A nanobody against a phage major tail protein, swap by swap

The surface this nanobody covers is a patch of strands and loops, with a helix alongside, on the major tail protein of an uncultured Caudovirales phage. The structures and outcomes described here are all model predictions, plausible but never measured.

The target sequence is: MGLSNTGGKITYLNMKGGKFARKQANGDIELFDAVDGVITAAEFKDDEYNGTKFRKLLLTLVDGDERYLVQVRTDSGYFRGLTNSIANADIAQPVKLIASSKQVDGKPQTTIFVNQGGHALKWKWTKDNMGELPPLDSVKLKGKTVYDNSKQLEFFEQFWLGLVKTAAHAPAAVEAEDEAPF

The starting nanobody is: DVQLVESGGGSVQAGGSLRLSCAASGKITSNTTIGWFRQAPGKEREGVAAGWWSGDRTYYADSVKGRFTVSLDNAENTVYLQMNSLKPEDTALYYCAARNVLLINPLFPILYDYWGQGTQVTVSS

Computed backbone of the complex, before any changes:
């Protein structure tokens, strides 16, 4: 009886500067524009950096022998863009996630675009079609309006959790079917 | 940690039936996914069927839909694979596997952390 490697490759990806970032064992950072795969899990966890608490999405994708775990803070433009596009995806089929960052007025605006079937997916919730997305809350503080997006972030989180619970395989049709490639 | 033990394999003629059992113990939760996989000689391990420990979702490979059924016995901490209308091409070593995450699209072996040692199913013509 010898030792064997029966597991596949696991790649952890964080968001950095409009890219997917992999930290290598020697500390170097490898950057990628995109990641492809079939979504197989979505989880939310709390984390902390420099005394600041935040929440993150842990998204698992599989592409052949590769398993990717993408970590996205829920307070980021990445999460908003990703969620809005995934809401229009067929979750049983492969997706391509494309990270982006551009400077607007000296500040980065970040997102993740989602392509499926060779096409970019539209956002589900827009200013012209908010659907069930809660509006931003606002309060006045010393004469200034301050916005609170916590209801929107909770709505997005519940969307992901609901998507996982409802994204079971389609019931088999009564006909025989060939296995679809991934 | 999770421990998995398969049983119920054997030899059967084509058209016959077998029921495999996967006895699970250890840290099993309502967030656990259990999968059945198989490996024939010279072939790669492939997904057969899977389900959530809650029983809320099941998944089947196209090659076994309508012939195989996954079920759960919470009292015995056991997952079953009922295999009907068996064919010679179902001959393989069958494995039970677990992951303590609710999986969608769960028929990829790479997703699973815990594995049993397997039980042989042989279907003769």
């Amino acid at each position: 009886m010898g030792l064997s490697n029966t597991g596949g490759k696991i790649t952890y990806l964080n968001m950095k500067g409009g890219k997917f970032a992999r930290k290598q064992a020697n500390g170097d950072i490898e950057l990628f524009d995109a990641v492809d795969g079939v979504i197989t899990a979505a989880e939310f966890k709390d984390d902390e950096y420099n005394g600041t608490k935040f929440r993150k999405l842990l998204l698992t994708l599989v592409d052949g022998d590769e398993r990717y775990l993408v970590q996205v803070r829920t307070d980021s433009g990445y999460f908003r863009g990703l969620t809005n596009s995934i809401a229009n995806a067929d979750i049983a089929q492969p997706v391509k996630l494309i990270a982006s960052s551009k400077q607007v007025d000296g500040k980065p605006q970040t997102t993740i675009f989602v392509n499926q079937g060779g096409h970019a997916l539209k956002w589900k919730w827009t200013k012209d079609n908010m659907g069930e997305l809660p509006p931003l809350d606002s309060v006045k503080l010393k004469g200034k309006t301050v916005y609170d997006n916590s209801k929107q972030l909770e709505f997005f989180e519940q969307f992901w959790l609901g998507l996982v619970k409802t994204a079971a395989h389609a019931p088999a049709a009564v006909e025989a079917e060939d296995e679809a490639p991934f | 940690d999770v421990q998995l033990v398969e049983s119920g394999g054997g030899s059967v003629q084509a058209g016959g039936s077998l029921r495999l059992s996967c006895a699970a113990s250890g840290k099993i939760t309502s967030n656990t996914t259990i999968g059945w996989f198989r490996q024939a000689p010279g072939k790669e391990r492939e997904g057969v069927a899977a389900g959530w420990w809650s029983g809320d979702r099941t998944y089947y490979a196209d090659s076994v839909k309508g012939r195989f059924t996954v079920s759960l016995d919470n009292a015995e901490n056991t997952v079953y694979l009922q295999m009907n209308s068996l064919k010679p091409e179902d001959t393989a070593l069958y494995y039970c596997a677990a992951r303590n995450v609710l999986l969608i699209n769960p028929l990829f072996p790479i997703l699973y952390d815990y594995w049993g040692q397997g039980t042989q199913v042989t279907v003769s013509s």

Numbering runs sequentially along each chain, with no antibody scheme. The binder's CDR3 loop lies across the target's strands around Thr40, Val62 and Arg67, while CDR2 meets the helix bearing Lys165 and Ala168. Every swap is in the binder, and each trial is built on and compared with the best design so far.

What comes of changing tryptophan 52 to tyrosine, phenylalanine 108 to leucine and isoleucine 110 to serine? In CDR2, Trp52 rests on the target's Lys165. In CDR3, Phe108 covers the target's Thr40 and Val62, and Ile110 nestles among Gly8, Val62, Asp65, Glu66 and Arg67. Predicted binding is far weaker, with no reliable placement on the target. All three side chains shrink, possibly giving up too much nonpolar contact.

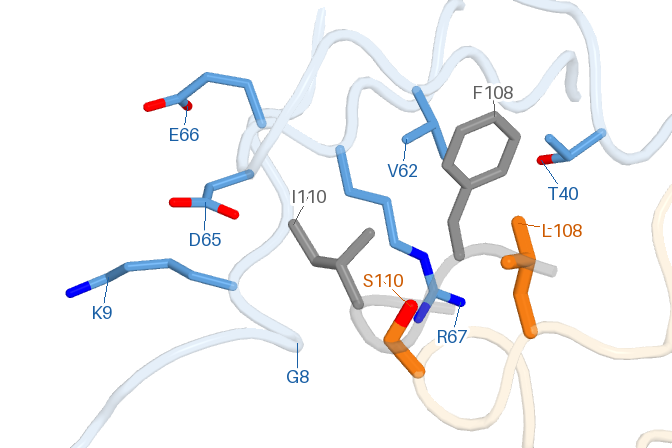
Isoleucine 110 to serine and phenylalanine 108 to leucine near the target's Val62 and Arg67, with old side chains gray, new ones orange and target residues blue. In every panel, a dashed line is a polar contact in that particular model; the text follows the consensus of the predictions, so the two can differ.

How about phenylalanine 108 to tryptophan and isoleucine 110 to tryptophan? The original residues both lean on the target's Val62. This pair is computed to be very unfavorable, and the model cannot settle on a complex. Two bulky rings may crowd that spot.

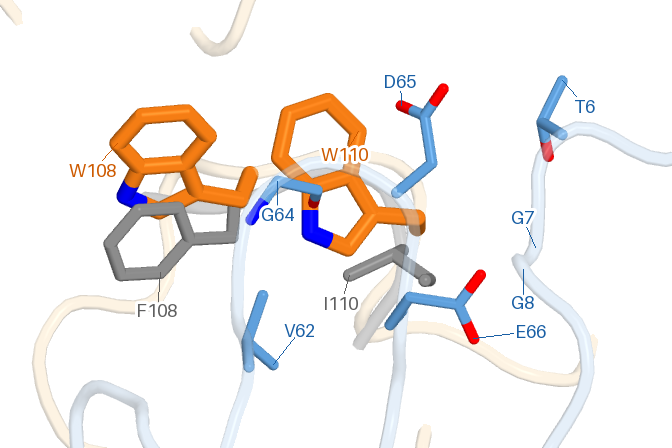
Tryptophans at 108 and 110 near the target's Gly8, Val62 and Asp65.

What do isoleucine 28 to leucine, threonine 33 to asparagine and isoleucine 110 to leucine do? The first two, in CDR1, make no lasting target contact, whereas Ile110 sits against Val62. The set is expected to reduce affinity greatly and leaves the binding position uncertain. Leucine branches farther from the backbone than isoleucine and may fit poorly, though the CDR1 swaps could also disturb the loops.

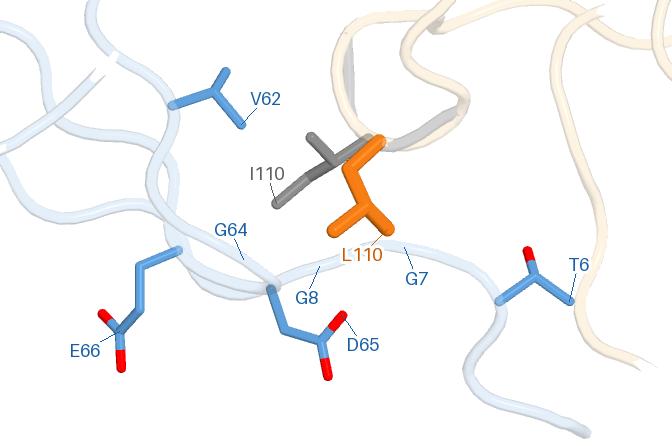
Isoleucine 110 to leucine, overlaid on the earlier pose near the target's Gly8 and Val62.

Where do tryptophan 52 to arginine, tyrosine 59 to threonine and isoleucine 110 to glutamine lead? Trp52 and Tyr59 meet the target helix at Lys165 and Ala168, and Ile110 holds its place by Val62. The swaps are predicted to weaken binding sharply, and no dependable complex emerges. Losing two rings while adding positive charge near Lys165 and a polar group near Val62 offers several possible causes.

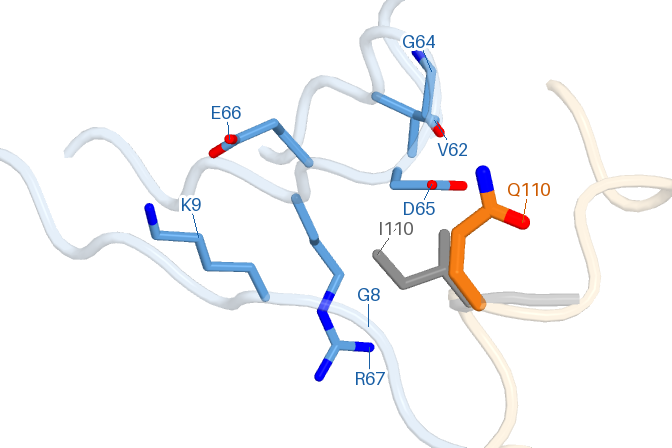
Isoleucine 110 to glutamine, overlaid on the earlier pose near the target's Val62 and Glu66.

What about arginine 57 to lysine, isoleucine 104 to leucine and isoleucine 110 to leucine? Arg57 hydrogen bonds to the backbone of the target's Lys165, Ile104 touches Ile39, Thr40 and Val164, and Ile110 adjoins Val62. The combination is predicted to be very harmful, with no trustworthy docking. These swaps preserve chemical character, so shape may be what matters.

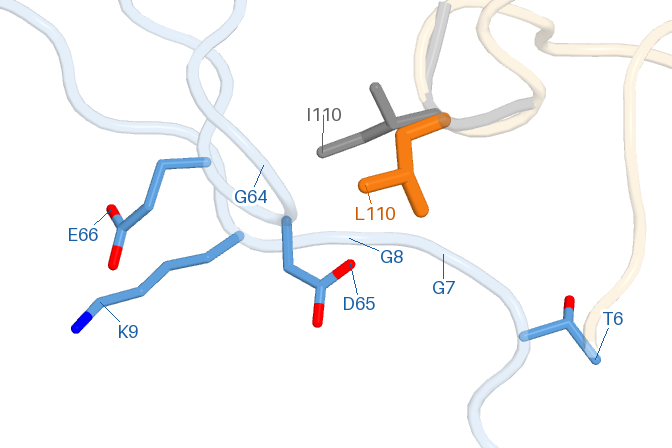
Isoleucine 110 to leucine, superimposed on the earlier pose beside the target's Gly8 and Asp65.

How does the binder respond to tryptophan 52 to tyrosine, asparagine 105 to tyrosine and phenylalanine 108 to valine? Trp52 touches the target's Lys165, Asn105 hydrogen bonds to the backbone of Ile39 and Ile91, and Phe108 covers Thr40 and Val62. Predicted binding is much weaker, and the model finds no convincing arrangement. Smaller side chains at 52 and 108 may cost packing, but no swap can be singled out.

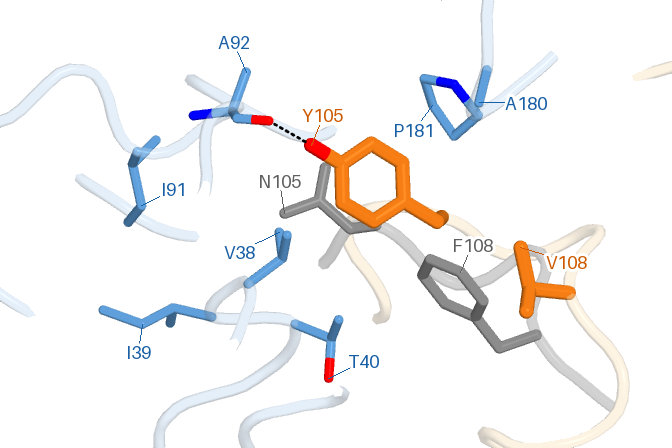
Asparagine 105 to tyrosine and phenylalanine 108 to valine near the target's Val38, Thr40 and Ile91.

What follows from arginine 57 to tyrosine, arginine 99 to glutamate and valine 101 to tyrosine? Arg57 bonds to the target helix, while in CDR3 Arg99 sits near the target's similarly charged Arg67 and Val101 touches Glu43. The result is computed to be highly unfavorable, without a credible complex. Any benefit of reversing the charge may be outweighed by losing Arg57's bond or crowding position 101.

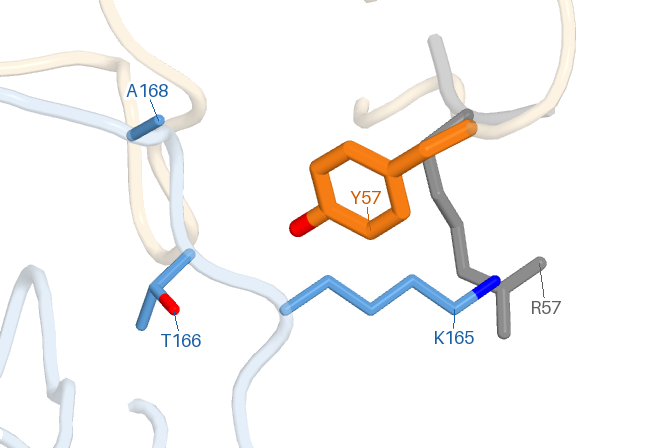
Arginine 57 to tyrosine beside the target's Lys165, Thr166 and Ala168.

What happens with phenylalanine 108 to tyrosine and isoleucine 110 to valine? The outgoing residues share the target's Val62, and Ile110's backbone hydrogen bonds to Arg67. Predicted binding is stronger, making this the best design so far. Both new residues touch Val62, the backbone bond survives, and the nanobody shifts, its Asp113 gaining a salt bridge to Arg67. That charge pairing may explain the gain, and valine's branching next to the backbone, shared with isoleucine, may preserve the fit.

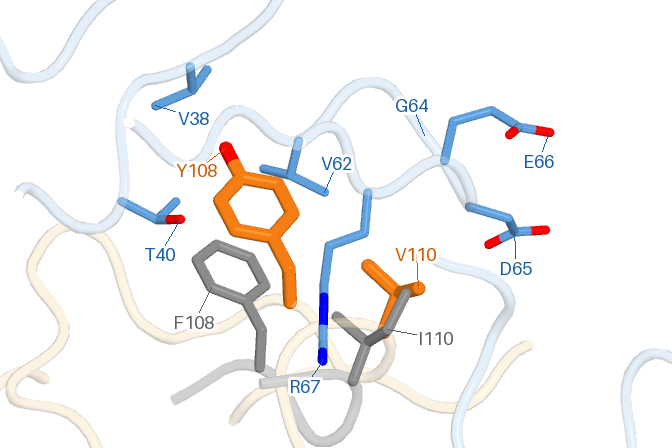
Isoleucine 110 to valine and phenylalanine 108 to tyrosine near the target's Val62, Asp65 and Arg67.

How do asparagine 105 to tyrosine, valine 110 to isoleucine and leucine 111 to glutamate fare? Asn105 bonds to the target's Ile39 and Ile91, Val110 touches Val62 and Asp65, and Leu111 rests on Thr40. Together they are expected to enhance affinity, and all are kept. Tyr105 lies against Thr40, Glu111 hydrogen bonds to it, and Ile110 reaches Thr6, Gly7, Gly8 and Glu66 too. The binder shifts again, bringing Trp52 and Arg57 against His169 but breaking Arg57's bond to Lys165. Fuller packing and a polar partner for Thr40 plausibly help. Tyr105 also appeared in a much weaker design, so context seems to matter.

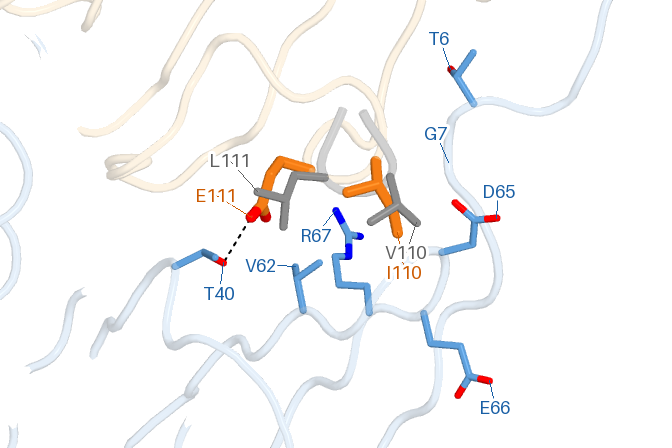
Valine 110 to isoleucine and leucine 111 to glutamate near the target's Thr40, Val62 and Arg67.

What is the effect of isoleucine 34 to valine, tyrosine 108 to arginine and proline 109 to valine? Ile34, in CDR1, has no consistent target contact. Tyr108 touches the target's Val62 and bonds to Gly64's backbone, and Pro109 meets Thr6. The trio is predicted to be helpful and is carried forward. Val34 stays off the interface, Val109 keeps Thr6, and Arg108 now lies against Phe182. Arginine can pair well with an aromatic ring, and removing proline may relax the loop, but the credit cannot be divided.

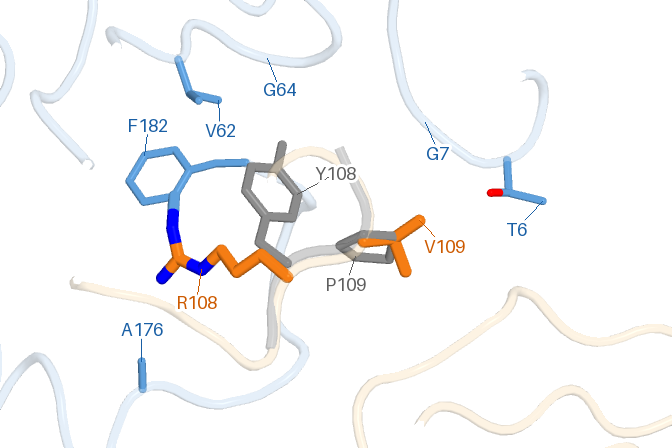
Tyrosine 108 to arginine and proline 109 to valine near the target's Thr6, Val62 and Phe182.

What about arginine 99 to glutamate with tyrosine 105 to phenylalanine? Arg99 now hydrogen bonds to the target's Thr60 and lies against Arg67, and Tyr105 touches Thr40. The pair is predicted to weaken binding severely, leaving no clear docking position. Arg99's contacts may be worth more than the charge repulsion costs, though Tyr105's hydroxyl is lost too.

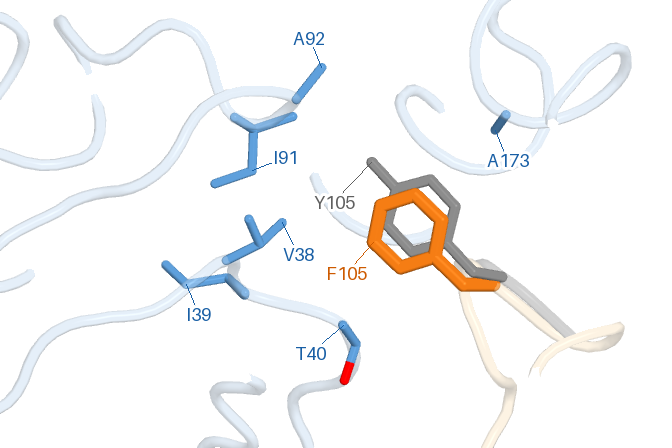
Tyrosine 105 to phenylalanine, overlaid on the earlier pose near the target's Val38, Thr40 and Ile91.

How do arginine 99 to glutamine, valine 109 to alanine and isoleucine 110 to leucine turn out? The current residues contact the target's Thr60, Thr6 and Val62, respectively. Expected affinity is greatly reduced, and the complex is again uncertain. As before, losing Arg99 or placing leucine at 110 may be responsible, although neither is tested alone.

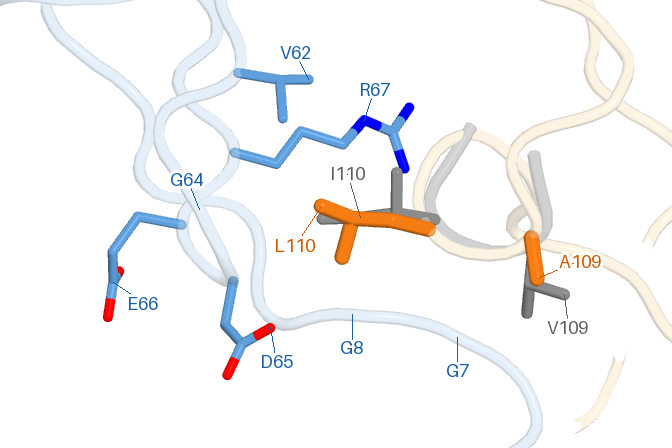
Isoleucine 110 to leucine and valine 109 to alanine near the target's Gly7, Val62 and Arg67.

What results from tyrosine 59 to leucine and aspartate 113 to tyrosine? Tyr59 now hydrogen bonds to the backbone of the target's Ala168, and Asp113 forms the salt bridge with Arg67. This is computed to be strongly unfavorable. In a shifted pose, Leu59 touches Glu177 and Tyr113 meets Ile10 and Arg67. The new packing apparently cannot replace the polar links.

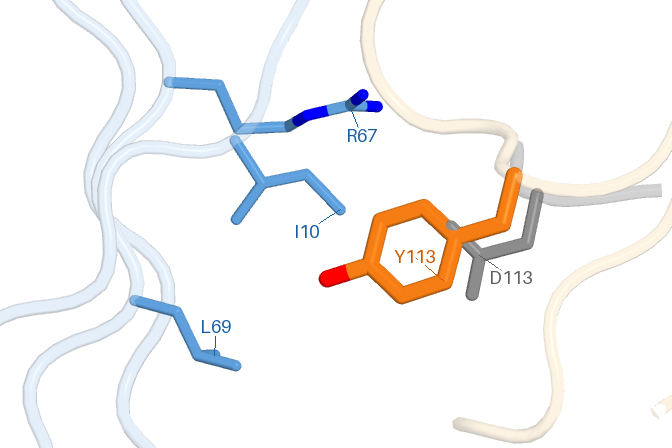
Aspartate 113 to tyrosine beside the target's Ile10, Arg67 and Leu69.

Where do aspartate 56 to leucine, isoleucine 104 to phenylalanine and valine 109 to tyrosine take the design? Asp56, in CDR2, grazes the target's His169, Ile104 sits among Thr40, Val164 and Ala167, and Val109 touches Thr6. Predicted binding is far weaker. Phe104 adds Ile39 and Ala41, but Leu56 finds no regular partner, Tyr109 only brushes Gly7, and Trp52 leaves Lys165 and His169. The larger rings may push the binder out of position.

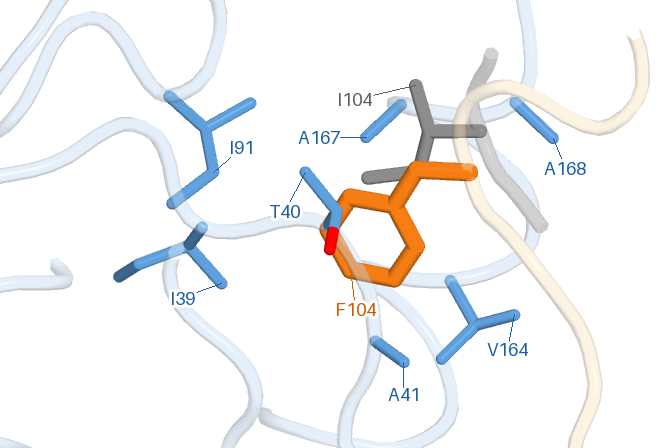
Isoleucine 104 to phenylalanine among the target's Ile39, Thr40, Val164 and Ala167.

What do asparagine 100 to lysine and glutamate 111 to phenylalanine bring? Asn100 skims the target's Glu43, and Glu111 hydrogen bonds to Thr40. The swaps are predicted to be very harmful, and no reliable complex forms. Phenylalanine cannot make that bond and may be too bulky where leucine and glutamate both fit, though the lysine could contribute.

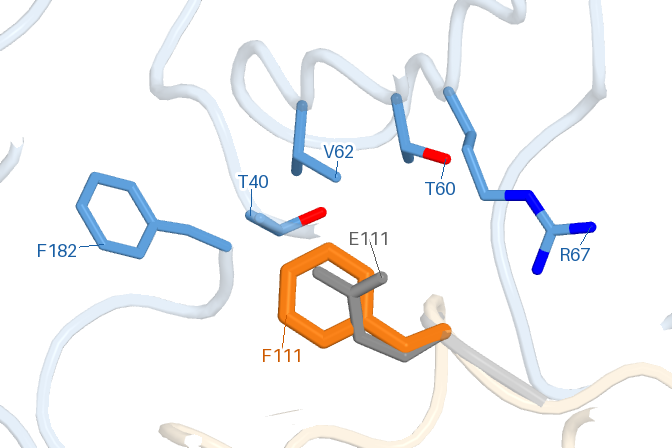
Glutamate 111 to phenylalanine, overlaid on the earlier pose near the target's Thr40, Val62 and Arg67.

And leucine 103 to isoleucine with aspartate 113 to arginine? Leu103 lightly touches the target's Thr40, Ala41 and Ala168, while Asp113 pairs with Arg67. They are expected to reduce affinity substantially. The binder shifts, Ile103 only grazes Thr40, and Arg113 makes slight contact with Tyr12 and Arg67. Trading a salt bridge for like charges is the likeliest cause.

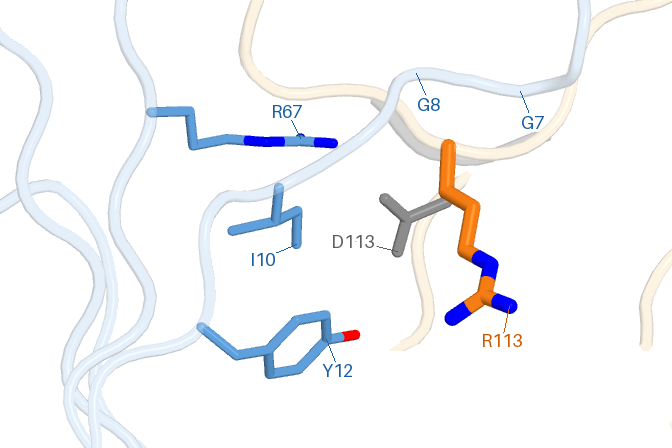
Aspartate 113 to arginine near the target's Ile10, Tyr12 and Arg67.

The best design overall differs from the start by Val34, Tyr105, Arg108, Val109 and Glu111. Its interface is modelled with confidence, and its predicted binding is far stronger than the starting nanobody's.

Its sequence is: DVQLVESGGGSVQAGGSLRLSCAASGKITSNTTVGWFRQAPGKEREGVAAGWWSGDRTYYADSVKGRFTVSLDNAENTVYLQMNSLKPEDTALYYCAARNVLLIYPLRVIEYDYWGQGTQVTVSS

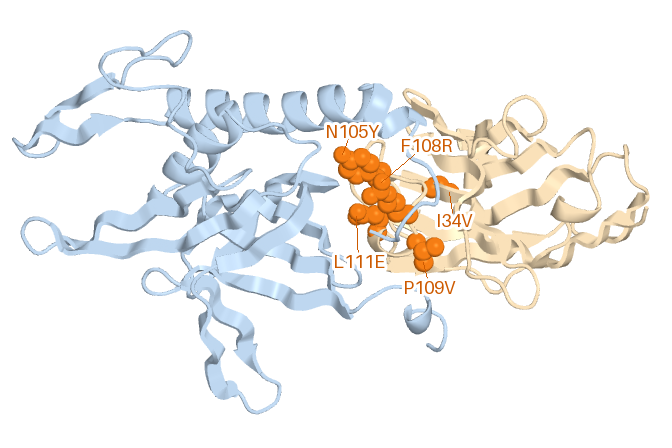
The whole final complex, with the target pale blue, the binder pale orange and side chains that differ from the start as orange spheres.

For this target, the predictions favor a CDR3 anchored by backbone hydrogen bonds from Ile104 to the target's Thr40 and from residues 110 and 111 to Arg67. Position 110 suits a compact, branched side chain, isoleucine or valine, against Val62. Around it, the favored set is Tyr105 and Glu111 at Thr40, Arg108 against Phe182, Val109 at Thr6, Arg99 at Thr60 and an acidic residue at 113 facing Arg67. In CDR2, Trp52, Arg57 and Tyr59 hold the target helix through packing and hydrogen bonds.

The predictions argue against leucine, tryptophan or polar residues at 110, rings at 104, 109 or 111, and replacing Arg99, Asp113 or those CDR2 contacts. Because every trial combines swaps, these preferences describe combinations more securely than single residues.